# Editing a minibinder against a Lactobacillus RidA family protein

The target is a RidA family protein from Lactobacillus, or possibly one domain of it.

Target sequence: MTPFENVRIVGNLCYVSGQVPVKSNGEIDKTKDFYQLAMESLTVIKNIAEKQNKTVDDIVKTTLYMTDITQLKEANKAYLEIFKDRKPARSALGVSGLAGGVNLEIDAVIALD

The site consists mostly of loops, including the target's N-terminus, with contributions from strands and a helix. The binder is a helical minibinder of 77 residues.

Starting binder sequence: SEATETMRRLQRRARELEPEIGADLRRLIREHGVSEASKRAFENADRYREEYGPDLSRDDFKEVLRIIVQRVIKAEV

The predicted pose of the binder on its target:
Amino acid sequence: MTPFENVRIVGNLCYVSGQVPVKSNGEIDKTKDFYQLAMESLTVIKNIAEKQNKTVDDIVKTTLYMTDITQLKEANKAYLEIFKDRKPARSALGVSGLAGGVNLEIDAVIALD
Amino acid sequence: SEATETMRRLQRRARELEPEIGADLRRLIREHGVSEASKRAFENADRYREEYGPDLSRDDFKEVLRIIVQRVIKAEV
């Protein structure tokens, strides 16, 4: 039994559980290409926002988890590509490991109004 | 809103279908590892839909499957 929801909507806020990187072919990306990993996880979150008739401008918070924080510059490139106009508040953390054996994960909060 | 209610409905359907699809996904993880298992689950989407969720459109079922994959993967080591 999975002990969490993918998304929780409370009032006008949509809380998105950490999204692991998924390639376009459905494969979970376990590489250490942190630019690509960040693009993949941010794209999943973007798609969630779009399902709520929102855009990336409505993603108000993310937390960025990386197994190698020295690669933060690479993840930042992805953030700058995705968040052009309005940028989320963010924490970025180095961690010893992530569920599923991935090297990056991103959670988010989306404002629905 | 309508979009919010749709997301709640799809998450409820994901919980309902996870016992069956999640069990198959965990078998695929044991056989092929996390990365390949995810790919194979999406390749199986039409079969899973016919068997477990024929009431859902193809687009809605793909979203349900995406939710299940994210949830199951994040419950593994």
């Amino acid at each position: 039994m999975t002990p969490f929801e993918n998304v929780r909507i409370v009032g006008n806020l949509c809380y998105v559980s950490g999204q692991v990187p998924v390639k376009s072919n459905g494969e979970i990306d376990k590489t250490k290409d942190f630019y690509q990993l960040a693009m993949e996880s941010l794209t999943v979150i973007k798609n969630i926002a779009e399902k709520q008739n929102k855009t990336v401008d409505d993603i108000v918070k993310t937390t960025l988890y990386m197994t190698d924080i020295t690669q933060l510059k690479e993840a930042n490139k992805a953030y700058l590509e995705i968040f052009k106009d309005r940028k989320p508040a963010r924490s970025a953390l180095g961690v010893s490991g992530l569920a599923g054996g991935v090297n990056l994960e991103i959670d988010a909060v989306i404002a629905l109004d | 809103s309508e979009a919010t209610e749709t997301m709640r409905r799809l998450q409820r359907r994901a919980r309902e279908l996870e016992p069956e699809i999640g069990a198959d996904l965990r078998r695929l993880i044991r056989e092929h590892g996390v990365s390949e298992a995810s790919k194979r689950a999406f390749e199986n989407a039409d079969r899973y839909r016919e068997e477990y969720g024929p009431d859902l459109s193809r687009d809605d079922f793909k979203e349900v499957l995406r939710i299940i994959v994210q949830r199951v993967i994040k419950a593994e080591v």

All structures and outcomes here are computed, so statements about binding describe predicted interface quality, untested by experiment. Each step edits the template, meaning the best binder so far, and is compared with it.

1. What does Ile73Val do in the binder's third helix? It is predicted to leave binding about the same. Valine is one carbon smaller but still rests against target Ile28, which suggests that either side chain can serve this hydrophobic contact. The template keeps isoleucine.

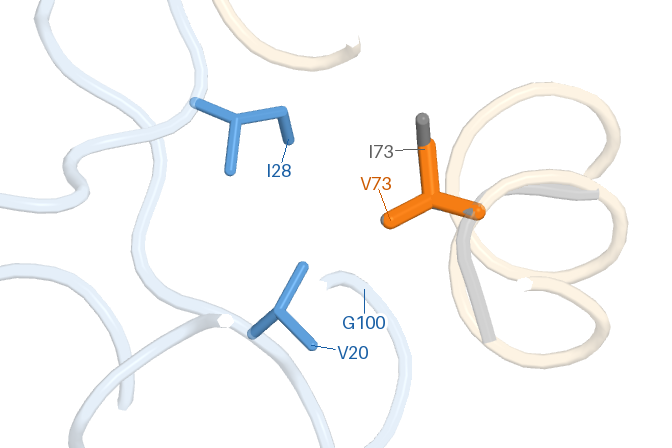
Ile73Val near target Val20, Ile28 and Gly100, with the old side chain gray, the new one orange and target residues blue. The close-ups each come from a single predicted structure, whose polar contacts are dashed; the text follows the consensus of the predictions, so the two can differ.

2. How does the binder fare with Phe42Met/Arg71Met/Lys74Arg/Glu76Thr? Predicted stability is essentially unchanged, and the template stays. Met42 loses touch with target Gly26. Met71 lies along the target's N-terminal loop but gives up the Glu5 salt bridge and the hydrogen bond to the Phe4 backbone. Arg74 keeps lysine's hydrogen bonds and adds one to target Asn6, while Thr76 retains the backbone bond to target Gly100. Gains and losses may cancel.

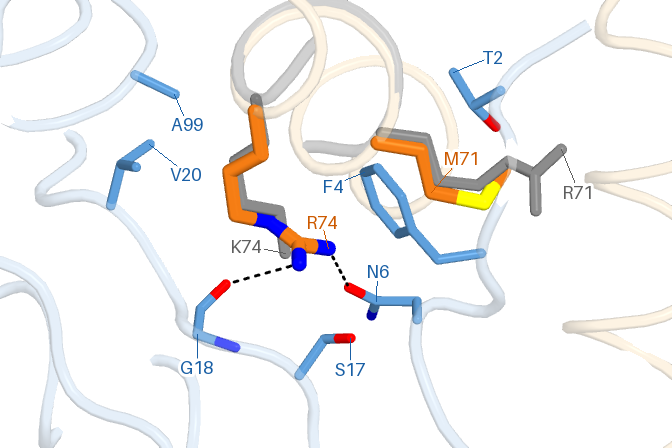
Lys74Arg and Arg71Met with target Thr2, Phe4, Asn6, Ser17 and Gly18.

3. What follows from Lys39Ala in the second helix? The edit is predicted to diminish binding and is dropped. Alanine still touches target Glu27, but the backbone-to-backbone hydrogen bond with target Gly26 disappears. Lysine's long, positive side chain may help hold this acidic stretch of loop in position.

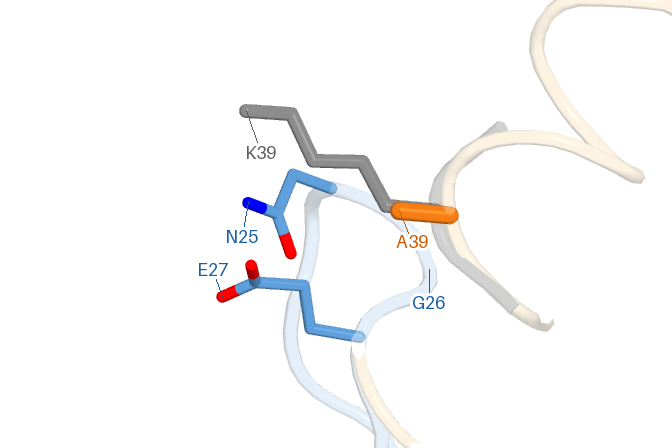
Lys39Ala beside target Asn25, Gly26 and Glu27.

4. What about its neighbor, with Ser38Asp? This is predicted to destabilize the complex greatly, so serine stays. Serine hydrogen-bonds to the target's Gly26 backbone and contacts Ile28, whereas aspartate touches target Val22 instead. Binder Val34 and Lys39 lose their contacts too. A larger, charged group probably fits poorly this close to the loop backbone.

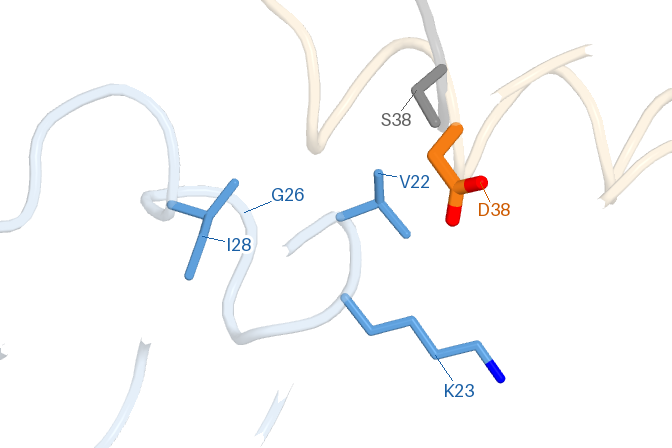
Ser38Asp among target Val22, Lys23, Gly26 and Ile28.

5. How does Ala75Met, late in the third helix, affect the complex? It is predicted to stabilize it, and Met75 enters the template. Alanine had no steady contact, while methionine reaches target Thr2 and Pro3. Its flexible, nonpolar side chain probably covers surface that alanine left exposed.

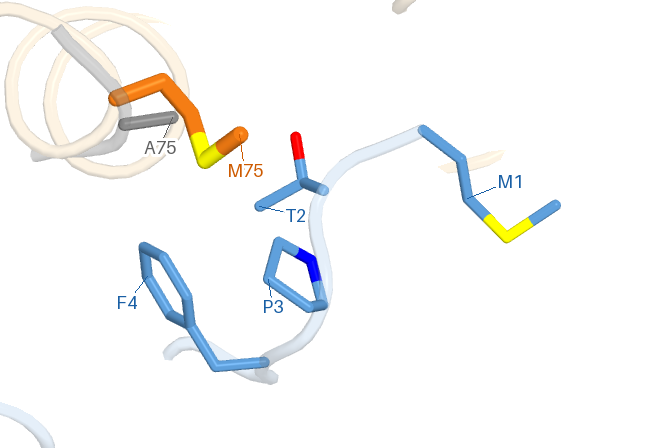
Ala75Met beside target Met1, Thr2, Pro3 and Phe4.

6. What comes of Ala3Asn/Gln11Tyr/Lys74Asp/Glu76Trp? The set is predicted to diminish binding sharply and is discarded. Lys74 lay against target Phe4, Gly18 and Val20, hydrogen-bonding to Ser17 and the Gly18 backbone. Aspartate keeps only the Phe4 contact and puts negative charge near target Glu105. Tyr11 loses the bonds to the target's Asn6 and Val7 backbone, and Asn3 the bond to target Gln52, while Trp76 keeps its backbone bond. The charge reversal is a plausible cause, though it is not isolated.

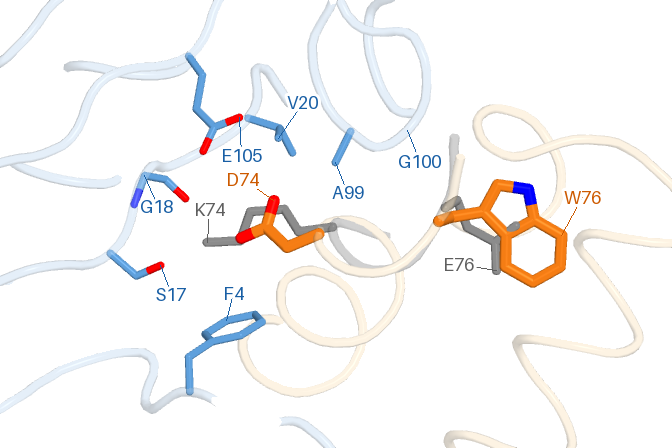
Lys74Asp and Glu76Trp with target Phe4, Ser17, Gly18, Gly100 and Glu105.

7. What is the effect of Thr6Arg/Gly53Ala/Arg71Lys/Glu76Gln? Together they are predicted to boost binding, and all join the template. Lys71 keeps the salt bridge to target Glu5 and trades a hydrogen bond with the target's Phe4 backbone for one with Thr2, which binder Glu18 also engages more closely. Gln76 retains the backbone bond to target Gly100. Ala53 makes no steady contact, and Arg6 sits near the like-charged target Lys51. A closer fit around Thr2 may help, but no single edit can take the credit.

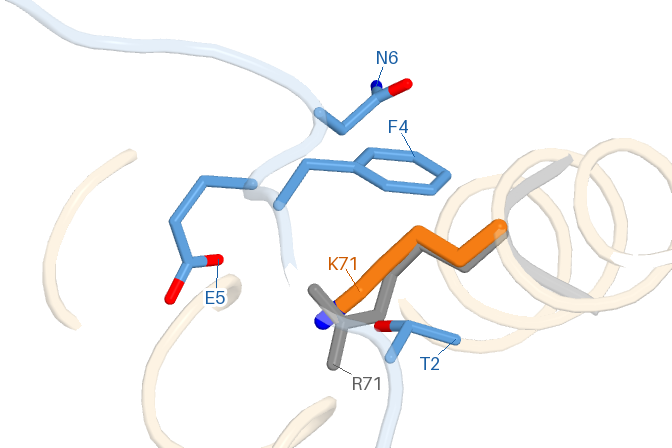
Arg71Lys with target Thr2, Phe4, Glu5 and Asn6.

8. Where does Arg15Leu/Lys39Phe/Phe42Leu/Lys71Tyr lead? It is predicted to destabilize the complex severely and is not kept. Leu15 and Tyr71 still touch the target's N-terminal loop but cannot form salt bridges with Glu5, and binder Glu18 lets go of target Thr2. Phe39 loses the backbone bond to target Gly26, although Leu42 still contacts that residue. The new packing apparently cannot replace the lost polar contacts.

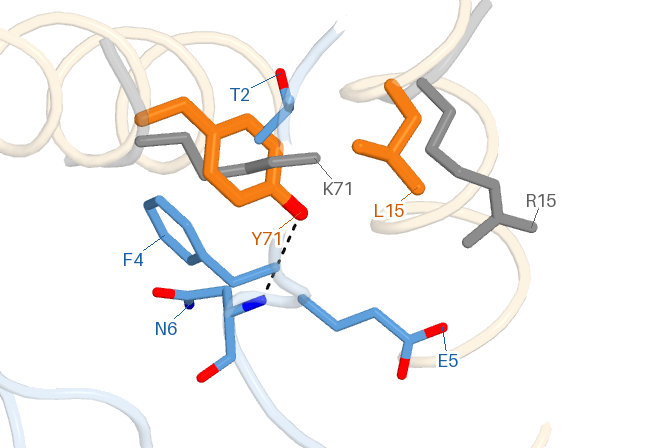
Lys71Tyr and Arg15Leu with target Thr2, Phe4, Glu5 and Asn6.

9. How does Ala3Gly/Met7Phe/Phe42Tyr/Glu63Ala compare? It is predicted to diminish binding, so the template stands. Phe7 makes fuller contact than methionine, meeting target Val7, Ile48, Lys51 and Gln52. However, binder positions 3 and 4 lose their hydrogen bonds to target Gln52, and Gln11 loses its bond to target Asn6. Contacts at 42 and 63 change little. The bulky ring or the flexible glycine may unsettle the first helix.

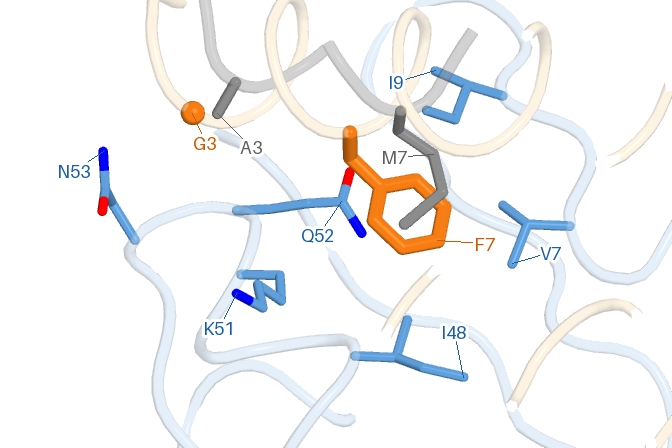
Met7Phe and Ala3Gly with target Val7, Ile48, Lys51 and Gln52.

10. What happens with Glu18Phe/Gln70Ser/Lys71Arg/Lys74Asn? These edits are predicted to diminish binding greatly and are set aside. Phe18 cannot hydrogen-bond to target Thr2 as glutamate did, Ser70 loses target Gln19 and Val20, and Asn74 retains only target Phe4. Arg71 preserves the salt bridge to target Glu5. The shorter side chains at 70 and 74 probably cannot reach their former partners.

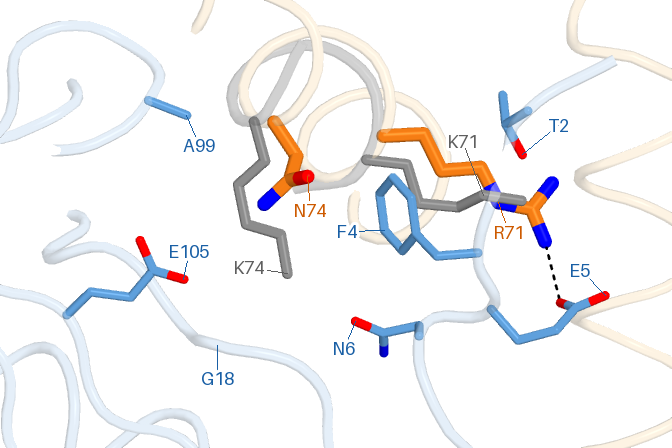
Lys74Asn and Lys71Arg with target Thr2, Phe4, Glu5 and Gly18.

11. What does Thr4Val/Gln11Asn/Ser35Ala/Lys71Gln bring? It is predicted to destabilize the complex and is not adopted. Val4 lacks the hydroxyl for bonding to target Gln52, and the shorter Asn11 only grazes target Asn6 and Val7. Gln71 hydrogen-bonds to target Thr2 and Phe4 but forfeits the Glu5 salt bridge. Ala35 still bonds to target Ile28 through its backbone. Several polar losses may add up.

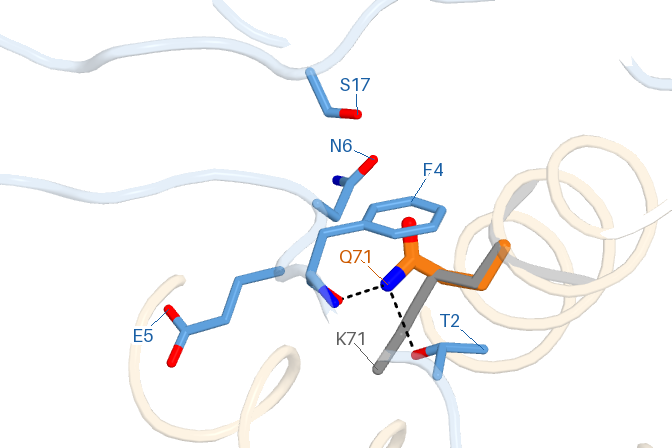
Lys71Gln with target Thr2, Phe4, Glu5 and Asn6.

12. How does the complex respond to Arg8Phe/Gln11Ala/Glu63Pro/Lys71Glu? The combination is predicted to destabilize it greatly, leaving the template in place. Phe8 and Ala11 lose hydrogen bonds to the target backbone at Ile9, Asn6 and Val7. Glu71 keeps a bond to target Thr2 but cannot pair with Glu5. Pro63 may also distort the third helix, though these effects cannot be separated.

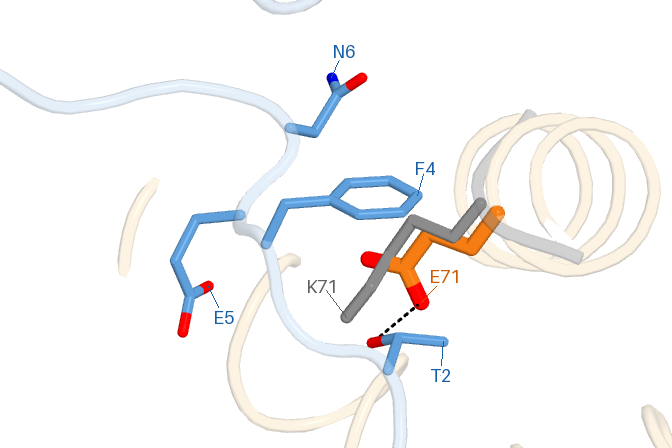
Lys71Glu with target Thr2, Phe4, Glu5 and Asn6.

13. What does Glu63Asp do alone? Predicted binding stays about level, and glutamate remains. Aspartate forms a salt bridge with target Lys51, which glutamate only brushed, but binder Arg66 now also sits near that lysine. Attraction and repulsion may offset each other.

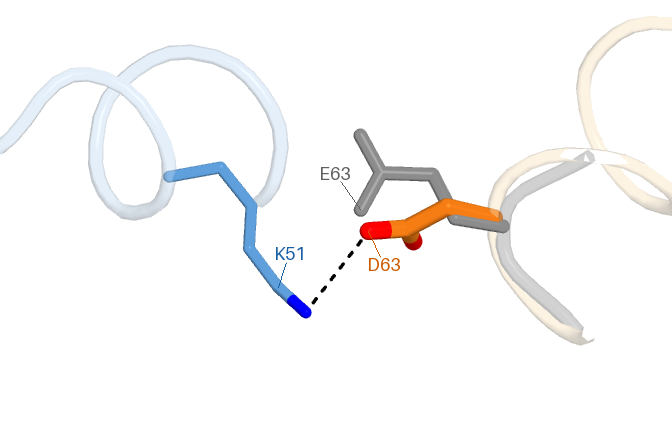
Glu63Asp beside target Lys51.

14. What results from Val34Ala/Ser38Glu/Glu63Tyr/Lys71Asn? It is predicted to diminish binding drastically and is discarded. The binder cannot be placed reliably, so no new contacts explain the result. In the template, Val34 and Ser38 meet target Ile28 and Lys71 pairs with target Glu5. An acidic residue at 38 echoes step 4, but its share is uncertain.

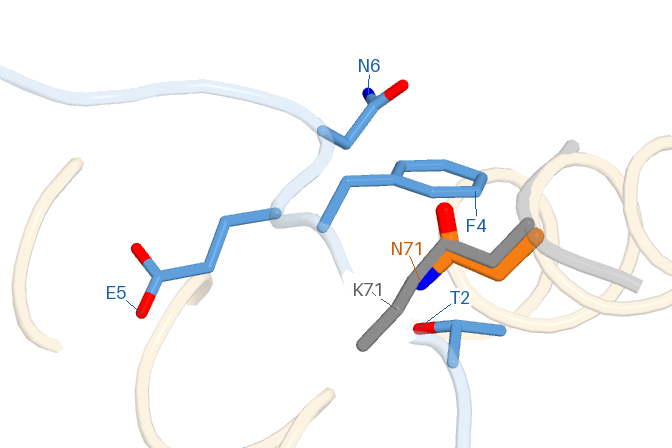
Lys71Asn with target Thr2, Phe4, Glu5 and Asn6.

15. How does Glu18Pro/Glu63Asp/Lys74Arg/Gln76Met turn out? It is predicted to destabilize the complex strongly, and the template is retained. Arg74 and Met76 preserve the hydrogen bonds at their positions, and Asp63 pairs with target Lys51. Pro18, however, loses target Thr2, and binder Val34 and Lys39 lose contacts with target Ile28 and Gly26. Since Asp63 and Arg74 were tolerated earlier, proline within the first helix is a reasonable suspect.

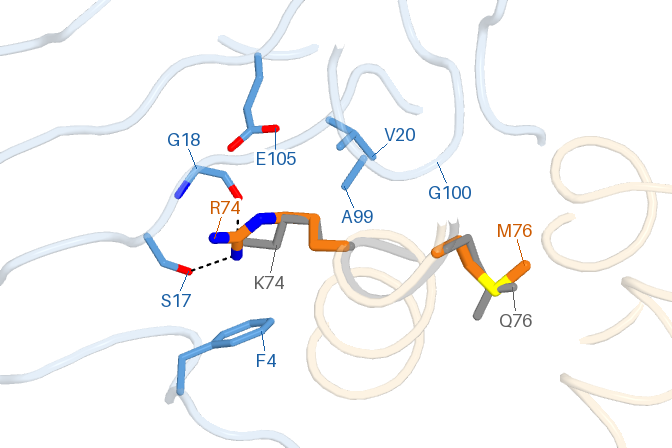
Lys74Arg and Gln76Met with target Phe4, Ser17, Gly18, Val20 and Gly100.

16. What does Lys74Phe do by itself? It is predicted to diminish binding greatly, so lysine stays. The ring contacts target Phe4, Gly18, Val20, Ala99 and Glu105, but cannot donate lysine's hydrogen bonds to Ser17 and the Gly18 backbone. This pocket seems to need a positive, hydrogen-bonding tip as well as nonpolar contact.

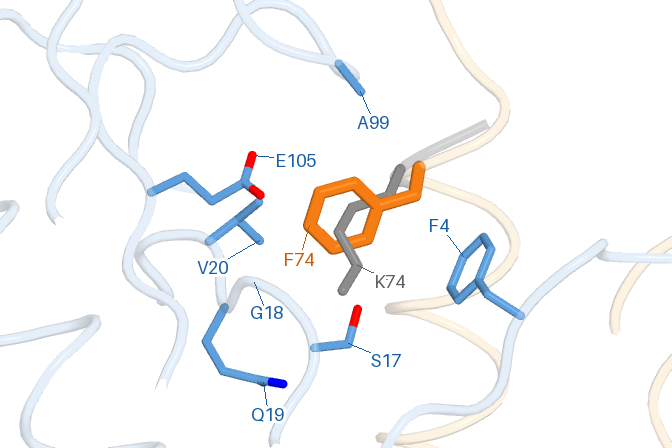
Lys74Phe among target Phe4, Ser17, Gly18, Val20, Ala99 and Glu105.

17. What is the outcome of Thr4Trp/Phe42Ile/Ile73Glu/Lys74Arg? The set is predicted to destabilize the complex severely and is dropped. The modelled arrangement is too uncertain for contacts to explain why. Possible causes include charge at 73, where isoleucine met target Ile28, and bulk at 4, where threonine met target Ile9 and Gln52.

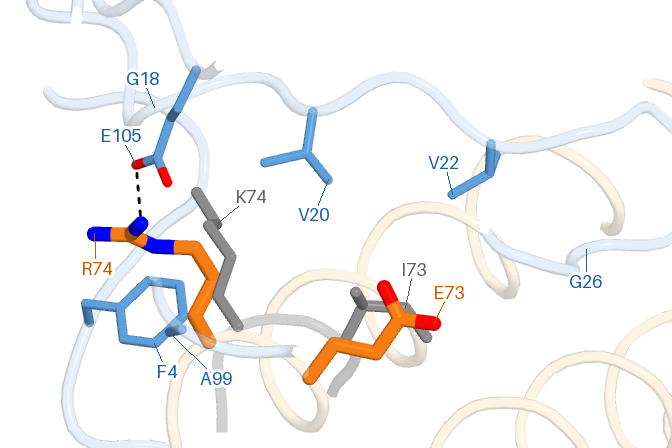
Lys74Arg and Ile73Glu with target Phe4, Gly18, Val20, Val22 and Glu105.

18. What does Arg15Lys change in the first helix? Predicted stability is much the same, and the template keeps arginine. Lysine touches target Met1 instead of forming a salt bridge with Glu5. That bridge appears dispensable here, perhaps because binder Lys71 still pairs with the same glutamate.

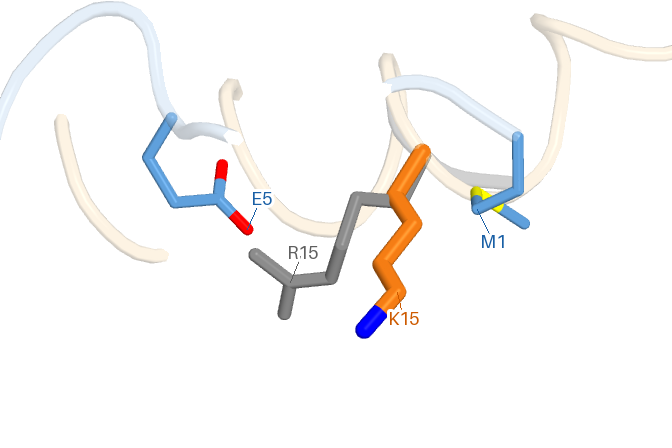
Arg15Lys near target Met1 and Glu5.

The best design is the template from step 7, carrying Thr6Arg/Gly53Ala/Arg71Lys/Ala75Met/Glu76Gln. Together these edits are predicted to boost binding greatly over the start, and the interface is modelled with confidence.

Final binder sequence: SEATERMRRLQRRARELEPEIGADLRRLIREHGVSEASKRAFENADRYREEYAPDLSRDDFKEVLRIIVQKVIKMQV

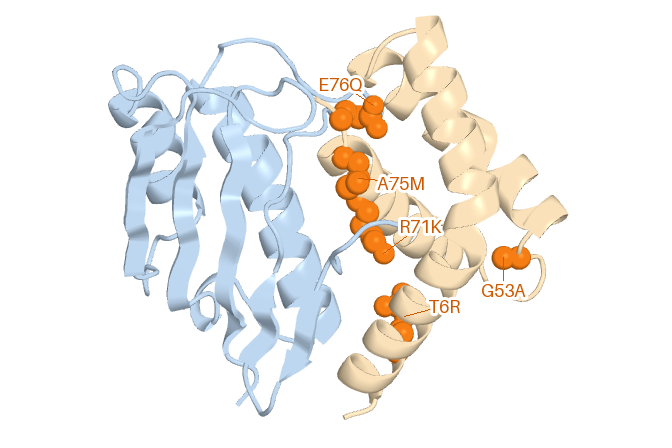
The final complex, with the target pale blue, the binder pale orange and side chains that differ from the start as orange spheres.

On the binder's third helix, the predictions favor a long, positive hydrogen-bond donor at 74 for target Ser17 and Gly18: lysine, or possibly arginine. They also favor methionine at 75 against target Thr2 and Pro3. On the second helix, they favor a small serine at 38 and lysine at 39 along the target loop from Gly26 to Ile28.

With less certainty, because the evidence comes from combined edits, they favor Lys71 and Glu18 at the target's N-terminal loop and hydrogen bonds from binder Thr4, Gln11 and Gln70. Binder position 73 accepts isoleucine or valine, and 76 bonds through its backbone with every side chain whose contacts could be modelled. The predictions argue against acidic residues at 38, alanine at 39, and aromatic, short or acidic residues at 74. More tentatively, they also disfavor helical prolines and exchanging hydrogen bonds for nonpolar bulk.